A tyrosine stands on a helix near the start of the target chain, with several side chains of a small binder gathered around it. It belongs to a PadR family transcriptional regulator from a Candidatus Aenigmatarchaeota archaeon, shown here as what may be a single domain.

The target sequence: MKVEEGYMTNLTKFYMVVLLRERPKHGYELIEELGRRTGKKPSAGQIYPLLRNLERKKFVVAETKGTKGKVKKVYSLTHEGRKLSSSLLGRFSDLLTTAIQQKLKTCAHCECEIYRGAYRGKIGKKILNFCCRSCAASYHHA

The starting design, a 63-residue helical minibinder: SLFEGLSREQAILSAMLIAGLQQFSDDPPEERREDFAEAMRIARSAGNEKLIEFIEEMERESQ

Modelled complex:
Amino acid sequence: MKVEEGYMTNLTKFYMVVLLRERPKHGYELIEELGRRTGKKPSAGQIYPLLRNLERKKFVVAETKGTKGKVKKVYSLTHEGRKLSSSLLGRFSDLLTTAIQQKLKTCAHCECEIYRGAYRGKIGKKILNFCCRSCAASYHHA
Amino acid sequence: SLFEGLSREQAILSAMLIAGLQQFSDDPPEERREDFAEAMRIARSAGNEKLIEFIEEMERESQ
Repeated sequence: MKVEEGYMTNLTKFYMVVLLRERPKHGYELIEELGRRTGKKPSAGQIYPLLRNLERKKFVVAETKGTKGKVKKVYSLTHEGRKLSSSLLGRFSDLLTTAIQQKLKTCAHCECEIYRGAYRGKIGKKILNFCCRSCAASYHHA
Repeated sequence: SLFEGLSREQAILSAMLIAGLQQFSDDPPEERREDFAEAMRIARSAGNEKLIEFIEEMERESQ
């Protein structure tokens, strides 16, 4: 329960930054779009504290916009917020690329993750992935 | 053993987010140290060398 809640909070924070990189947005737009991206709408009580934190650290700025008594805050990334998020997204991209490659292939013998150059061995009618020829040769059909 | 209630992939992503989002954090130093320790525990349990290096970098940068 507590672990899953922490995971969802961090995922929400991450996607909020991603959404603000696209363009400035109102708080309600963030709530709606986060719901679409994460599968569960966050509450106002979850979002506005995160926005205040980012504003205090000068990664986000809130501007009051509107006319005719319809005034809403619009949030956007500052230069520093954009710079930091670009650096972080680059590092996340590298880590995710590695994880995707690992997910696609594991050695059938030793269960190690195969990053590149999987050796494919034919065992019966199946073609299995191995990290090296030695593992393919050692494979025991149990 | 993986993180309770999360798949291996979710646990890895969770550790990534815990460490990487510290740059946006106002948490007290003790809570941040606990967060980095938790991220590291997950990364070592998963045997993910790149994630271990990333967490170490994030911790240094949050000094």

That tyrosine is the target's Y7, part of a largely helical site that mixes greasy and positively charged side chains. Each mutant below changes the binder and is compared with the parent, the best design so far. All structures and outcomes are computed, and none is a lab measurement.

## L21I

The binder's L21, in its first helix, rests against the target's N10 and K13. Does L21I weaken binding?

Prediction: yes, it does. The mutant has no reliable modelled placement on the target. Isoleucine branches closer to the backbone than leucine, which may make it an awkward fit here. The starting design remains the parent.

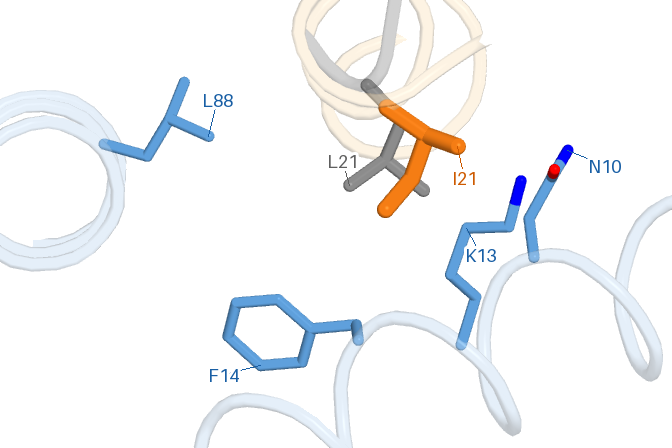
L21I near the target's N10, K13, F14 and L88, with the old side chain in gray, the new one in orange and target residues in blue. Throughout, dashed lines are the polar contacts of just the one model drawn; the discussion ignores those that don't recur across predictions.

## F24N

At the end of the same helix, F24 nestles among the target's L54, F59 and L84. Does F24N improve recognition of the target?

Prediction: no, recognition worsens, and the complex cannot be modelled with confidence. A small polar amide is probably a poor substitute for a ring in such greasy surroundings. F24 stays.

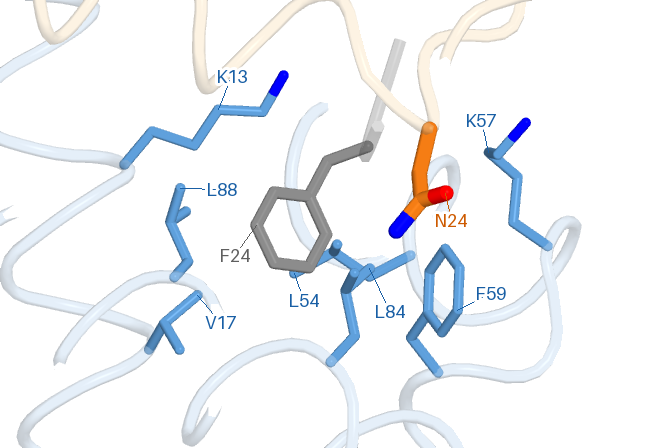
F24N, overlaid on the parent's pose, with target residues including V17, L54, F59 and L84.

## N48S

The binder's N48 lies in the loop before its third helix and makes no consistent contact. Which binds more strongly, N48S or the parent?

Prediction: neither; they look equivalent. Serine only grazes the target's A99, while the binder's F54 loses touch with the target's R91. Exchanging small polar residues here seems to matter little, and the parent stands.

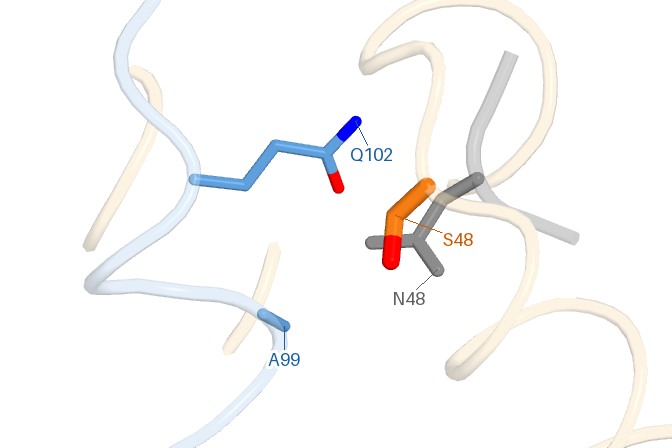
N48S beside the target's A99 and Q102.

## Q23P

Q23, near the end of the binder's first helix, leans on the target's L84. For binding, is Q23P one to keep or toss?

Prediction: keep; binding improves. Proline still meets L84, and the neighboring F24 now also reaches the target's V17. Proline often disrupts helices, but near this helix's end its rigid ring may help seat F24. The Q23P mutant becomes the parent.

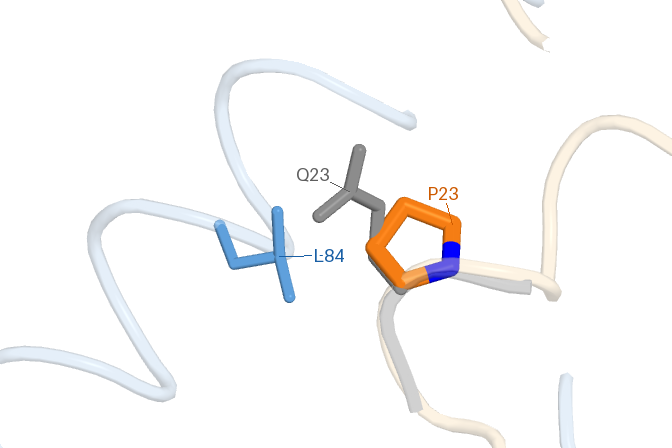
Q23P next to the target's L84.

## G5N

G5, in the binder's opening loop, just brushes the target's E4. Does G5N weaken binding?

Prediction: yes, it weakens it. Asparagine finds no lasting partner. The binder's L6 comes away from the target's E4 and Y7, and its Q10 also leaves Y7. Glycine's flexibility may be what lets this loop lie against the target, so G5 stays.

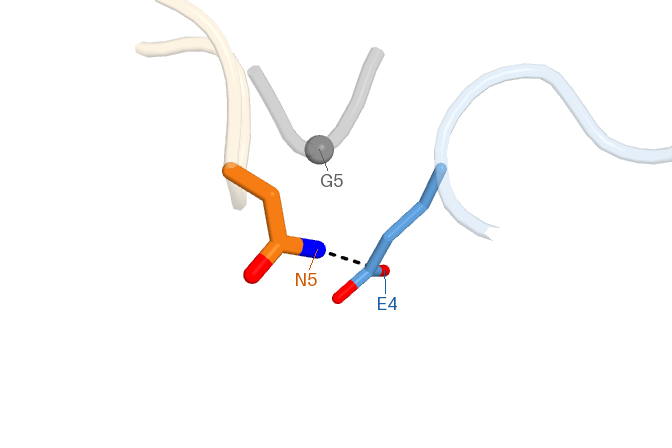
G5N with the target's E4.

## G5H and K50L

This mutant changes the same glycine along with K50, a third-helix residue lying against the target's T98. Do G5H and K50L together improve recognition?

Prediction: no, recognition is far worse. Histidine makes no stable contact, while leucine still touches T98. The binder's L6 loses the target's V3, and its D26 no longer rests on the target's K57. G5N makes the glycine a suspect, but the two effects cannot be separated. Neither substitution is kept.

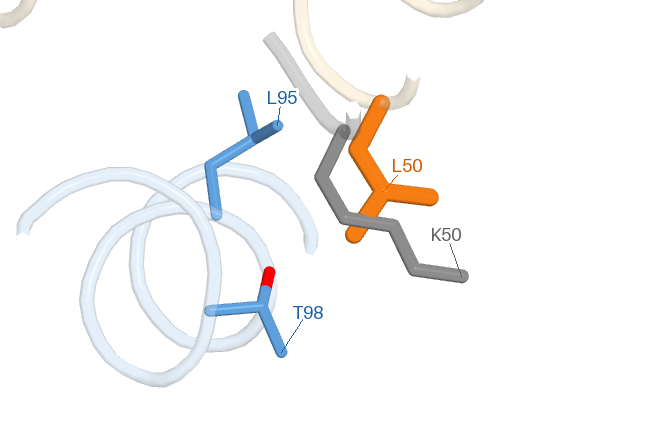
K50L beside the target's L95 and T98.

## L17M

L17, midway along the binder's first helix, contacts the target's N10, L11, F14 and F92. Which binds more strongly, L17M or the parent?

Prediction: the parent does. Methionine keeps N10 and L11 and picks up Y7, but gives up the rings of F14 and F92. Leucine's compact fork probably fills this space better than a slender, flexible chain, and it is retained.

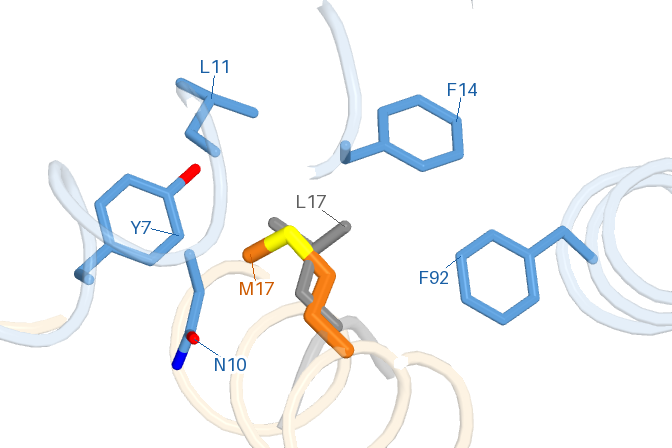
L17M among the target's Y7, N10, L11, F14 and F92.

## D35M and N48F

Neither D35, in the binder's second helix, nor N48, in the following loop, has a regular partner on the target. D35M with N48F: keep or toss?

Prediction: keep; binding improves greatly. M35 meets the target's V3, and F48 lies across its L95, T98 and A99. The binder shifts, bringing its F3, L17 and I18 onto the target's Y7 as L6 lets go of V3, E4 and Y7. New hydrophobic contact at separate parts of the site is a plausible cause, though neither substitution can take the credit alone. This double mutant is the new parent.

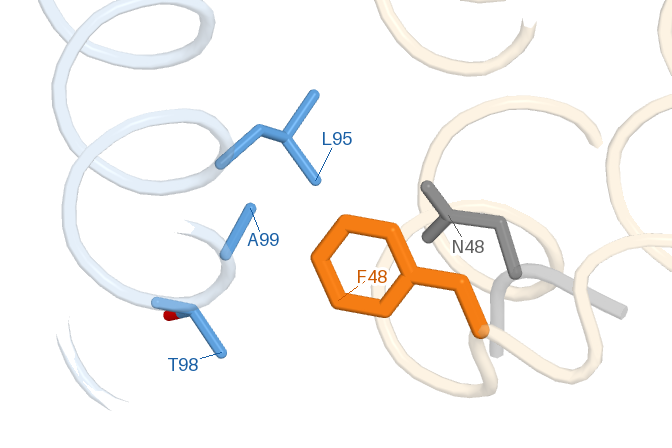
N48F with the target's L95, T98 and A99.

## G20S and F48N

The binder's G20, in the first helix, skims the target's L88 and F92, while F48 covers L95, T98 and A99. Does combining G20S with F48N weaken binding?

Prediction: yes, severely, and no trustworthy arrangement of the complex emerges. Serine may crowd a spot where the helix passes close to the target, and asparagine takes away hydrophobic surface. Either could contribute. The parent is unchanged.

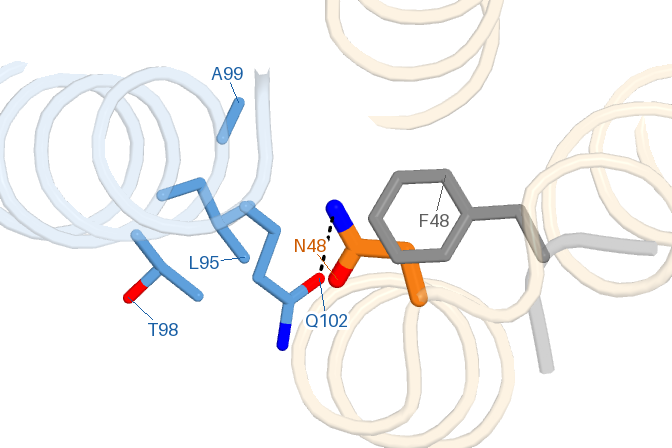
F48N near the target's L95, T98, A99 and Q102.

## E9D

E9, early in the binder's first helix, only lightly touches the target's K103 and Y115 in this parent. Does E9D improve recognition?

Prediction: no, recognition worsens. Aspartate does form a salt bridge with K103, but the binder moves. Its F3 and I18 leave the target's Y7 and its L21 leaves L11, while L6, L13 and L17 find other contacts. The shorter acid may gain its charge pair at the expense of better packing elsewhere. E9 stays.

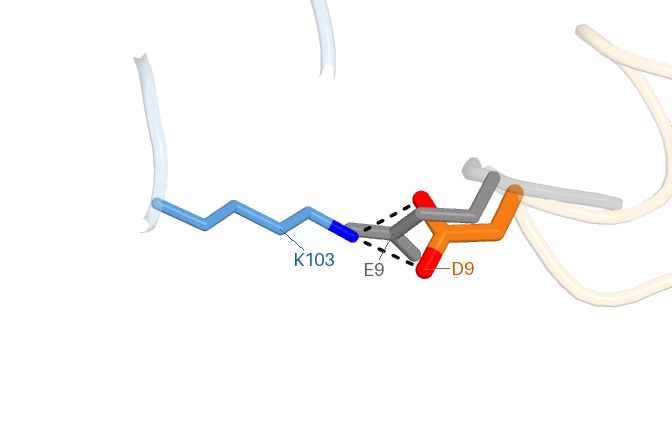
E9D and the target's K103, with the parent overlaid on the mutant's pose.

## D26Q

In the loop after the binder's first helix, D26 forms salt bridges with the target's K13, R56 and K57 and a hydrogen bond with N53. Which binds more strongly, D26Q or the parent?

Prediction: the parent, by a wide margin. Glutamine merely rests against N53 and K57, with the salt bridges and hydrogen bond gone, and packing along the first helix is reshuffled. This positive patch probably needs a negative partner, so the aspartate is retained.

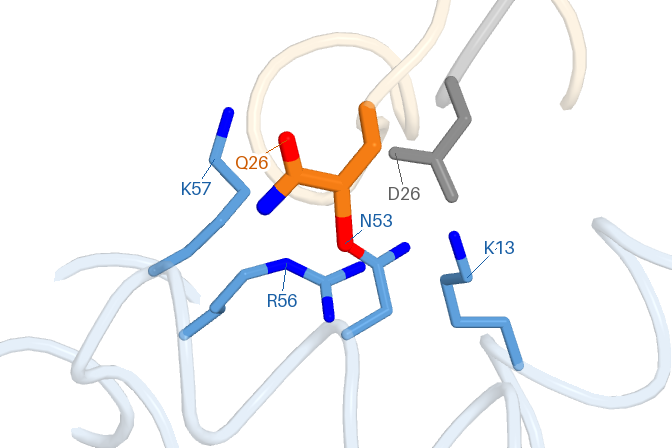
D26Q facing the target's K13, N53, R56 and K57.

## M16T and F54D

The binder's M16, in the first helix, touches the target's F92, L95 and L96. Its F54, in the third, lies on R91, F92 and L95. M16T with F54D: keep or toss?

Prediction: toss; binding is much worse. Threonine holds F92 and L95 but misses L96, and aspartate scarcely reaches R91 and L95, forming no salt bridge. The binder's D26 also loses its charge pairing with the target's K57. Both substitutions strip greasy bulk from the same patch, a likely cause, though their shares are unknown.

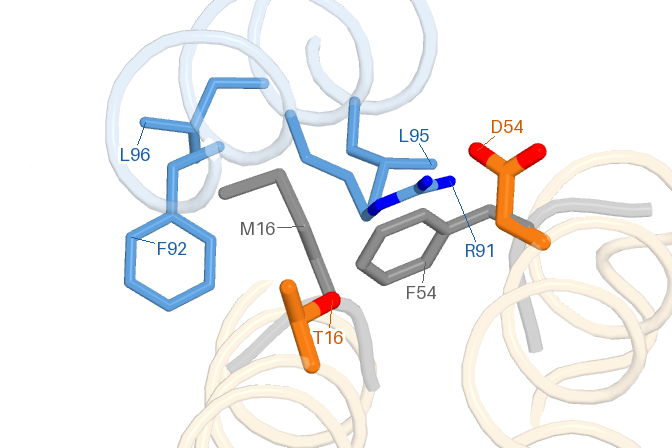
M16T and F54D around the target's R91, F92, L95 and L96.

## F54M

Here F54 changes alone, starting from the same contacts with the target's R91, F92 and L95. Does F54M weaken binding?

Prediction: yes, sharply. Methionine keeps R91 and L95 but loses F92. The first helix's contacts change too, with I18 leaving the target's Y7 and L21 leaving L11 and F14, as S14 and L17 gain partners. Being hydrophobic is apparently not enough, and the broad, flat ring seems to matter. F54 stays.

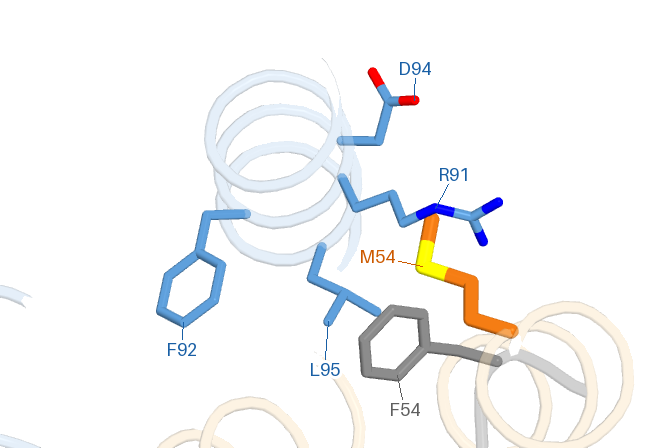
F54M with the target's R91, F92, D94 and L95.

## F48T

The binder's F48 spreads over the target's L95, T98 and A99. Does F48T improve recognition?

Prediction: no; recognition is about the same. Threonine only brushes the target's Q102, while the binder's I12 picks up A99. The ring thus seems dispensable in this parent. That hints that D35M mattered to the earlier gain and G20S to the later loss, though neither is tested alone. With no advantage for threonine, F48 carries on.

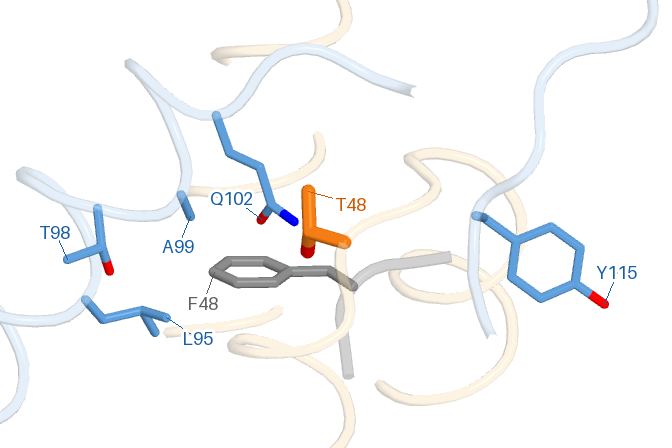
F48T near the target's L95, T98, A99, Q102 and Y115.

## G20S and K50E

The binder's G20 passes close to the target's L88 and F92. Its K50 now lies on L95 and T98, hydrogen bonding to the latter. Which binds more strongly, G20S with K50E or the parent?

Prediction: the parent, by far. Serine presses on L88, while glutamate keeps T98, loses L95 and hydrogen bonds to Q102. The binder shifts, with L13 and S14 replacing F3 and I18 on the target's Y7. Both mutants containing G20S fare badly, suggesting little room there, but the charge reversal may also contribute. Both substitutions are dropped.

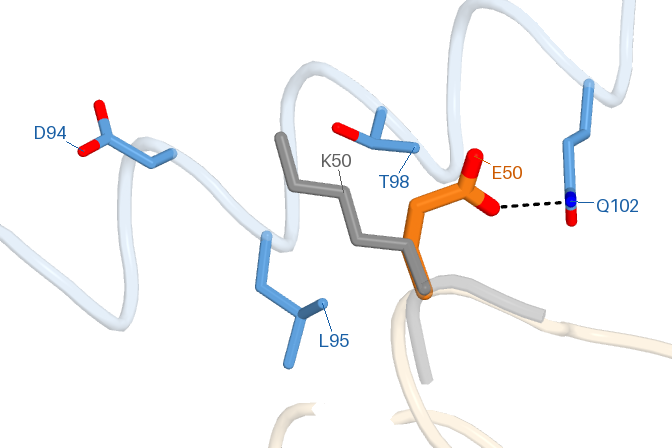
K50E beside the target's D94, L95, T98 and Q102.

## D27Y

D27 follows D26 in the binder's loop but has no consistent contact of its own. D27Y: keep or toss?

Prediction: keep; binding improves. Tyrosine settles against the target's M1 and G6. The binder's M35 also reaches G6, its L2 meets Y7, and its S25 hydrogen bonds to N10. The ring probably profits from the open surface over the target's glycine. This appears to outweigh D26 losing its salt bridges to the target's K13 and K57, and the binder's L51 leaving L95. The D27Y mutant becomes the parent.

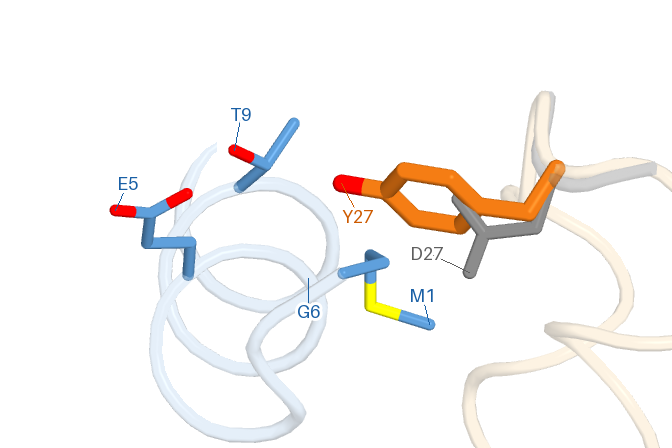
D27Y with the target's M1, E5, G6 and T9.

## G47I

G47, in the loop before the binder's third helix, has no regular contact with the target. Does G47I weaken binding?

Prediction: yes, drastically, leaving the binder without a dependable modelled position. Contacts do not explain this result. The loop may need a backbone shape that glycine allows and isoleucine resists. G47 stays.

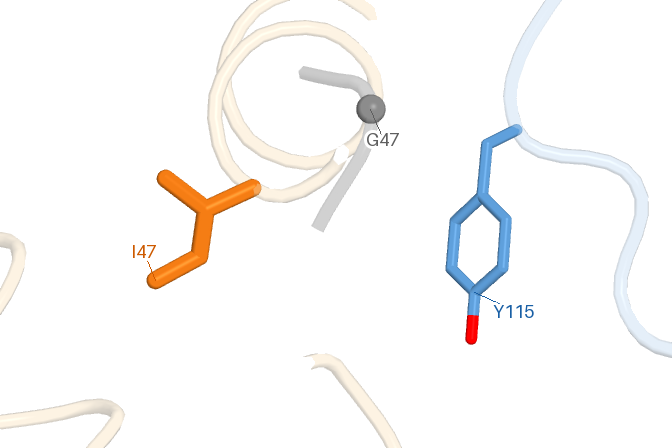
G47I, overlaid on the parent's pose, near the target's Y115.

## The best design

The best design carries Q23P, D27Y, D35M and N48F. Its interface is modelled with confidence, and it is predicted to bind far better than the start.

Its sequence: SLFEGLSREQAILSAMLIAGLQPFSDYPPEERREMFAEAMRIARSAGFEKLIEFIEEMERESQ

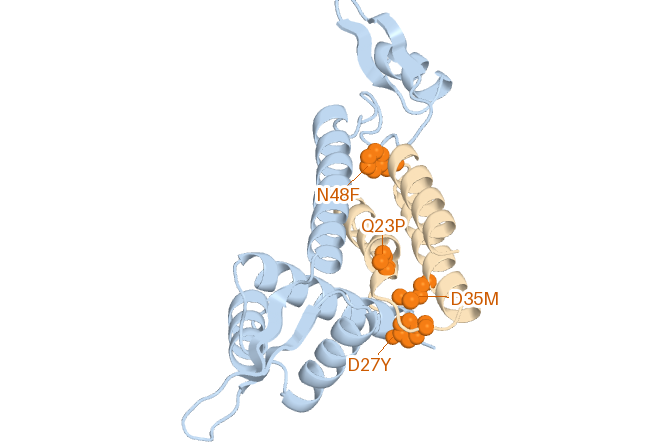
The final complex, with the target in pale blue, the binder in pale orange and side chains that differ from the start as orange spheres.

## What this target wants

The predictions favor a hydrophobic core with well-matched shapes. That means an aromatic ring at binder position 24 against the target's V17, L54, F59 and L84, with proline beside it at 23, and another ring at 54 over R91, F92 and L95. Leucines suit positions 17 and 21, which between them cover the target's Y7, L11, F14 and F92. M16 joins them on F92, although it is never changed alone.

At the edges, the models favor an acid at binder position 26 facing the target's R56 and N53, and tyrosine at 27 over M1 and G6. The binder's M35 on the target's V3 is part of the largest predicted gain, while position 48 is forgiving and accepts a ring or a small polar residue.

The predictions argue against replacing the binder's glycines at 5 and 47 and, less certainly, at 20. They also discourage polar residues in the core, neutralizing D26 and shortening E9 for a salt bridge. Even swaps between similar hydrophobic residues, at 17, 21 and 54, are predicted to cost binding.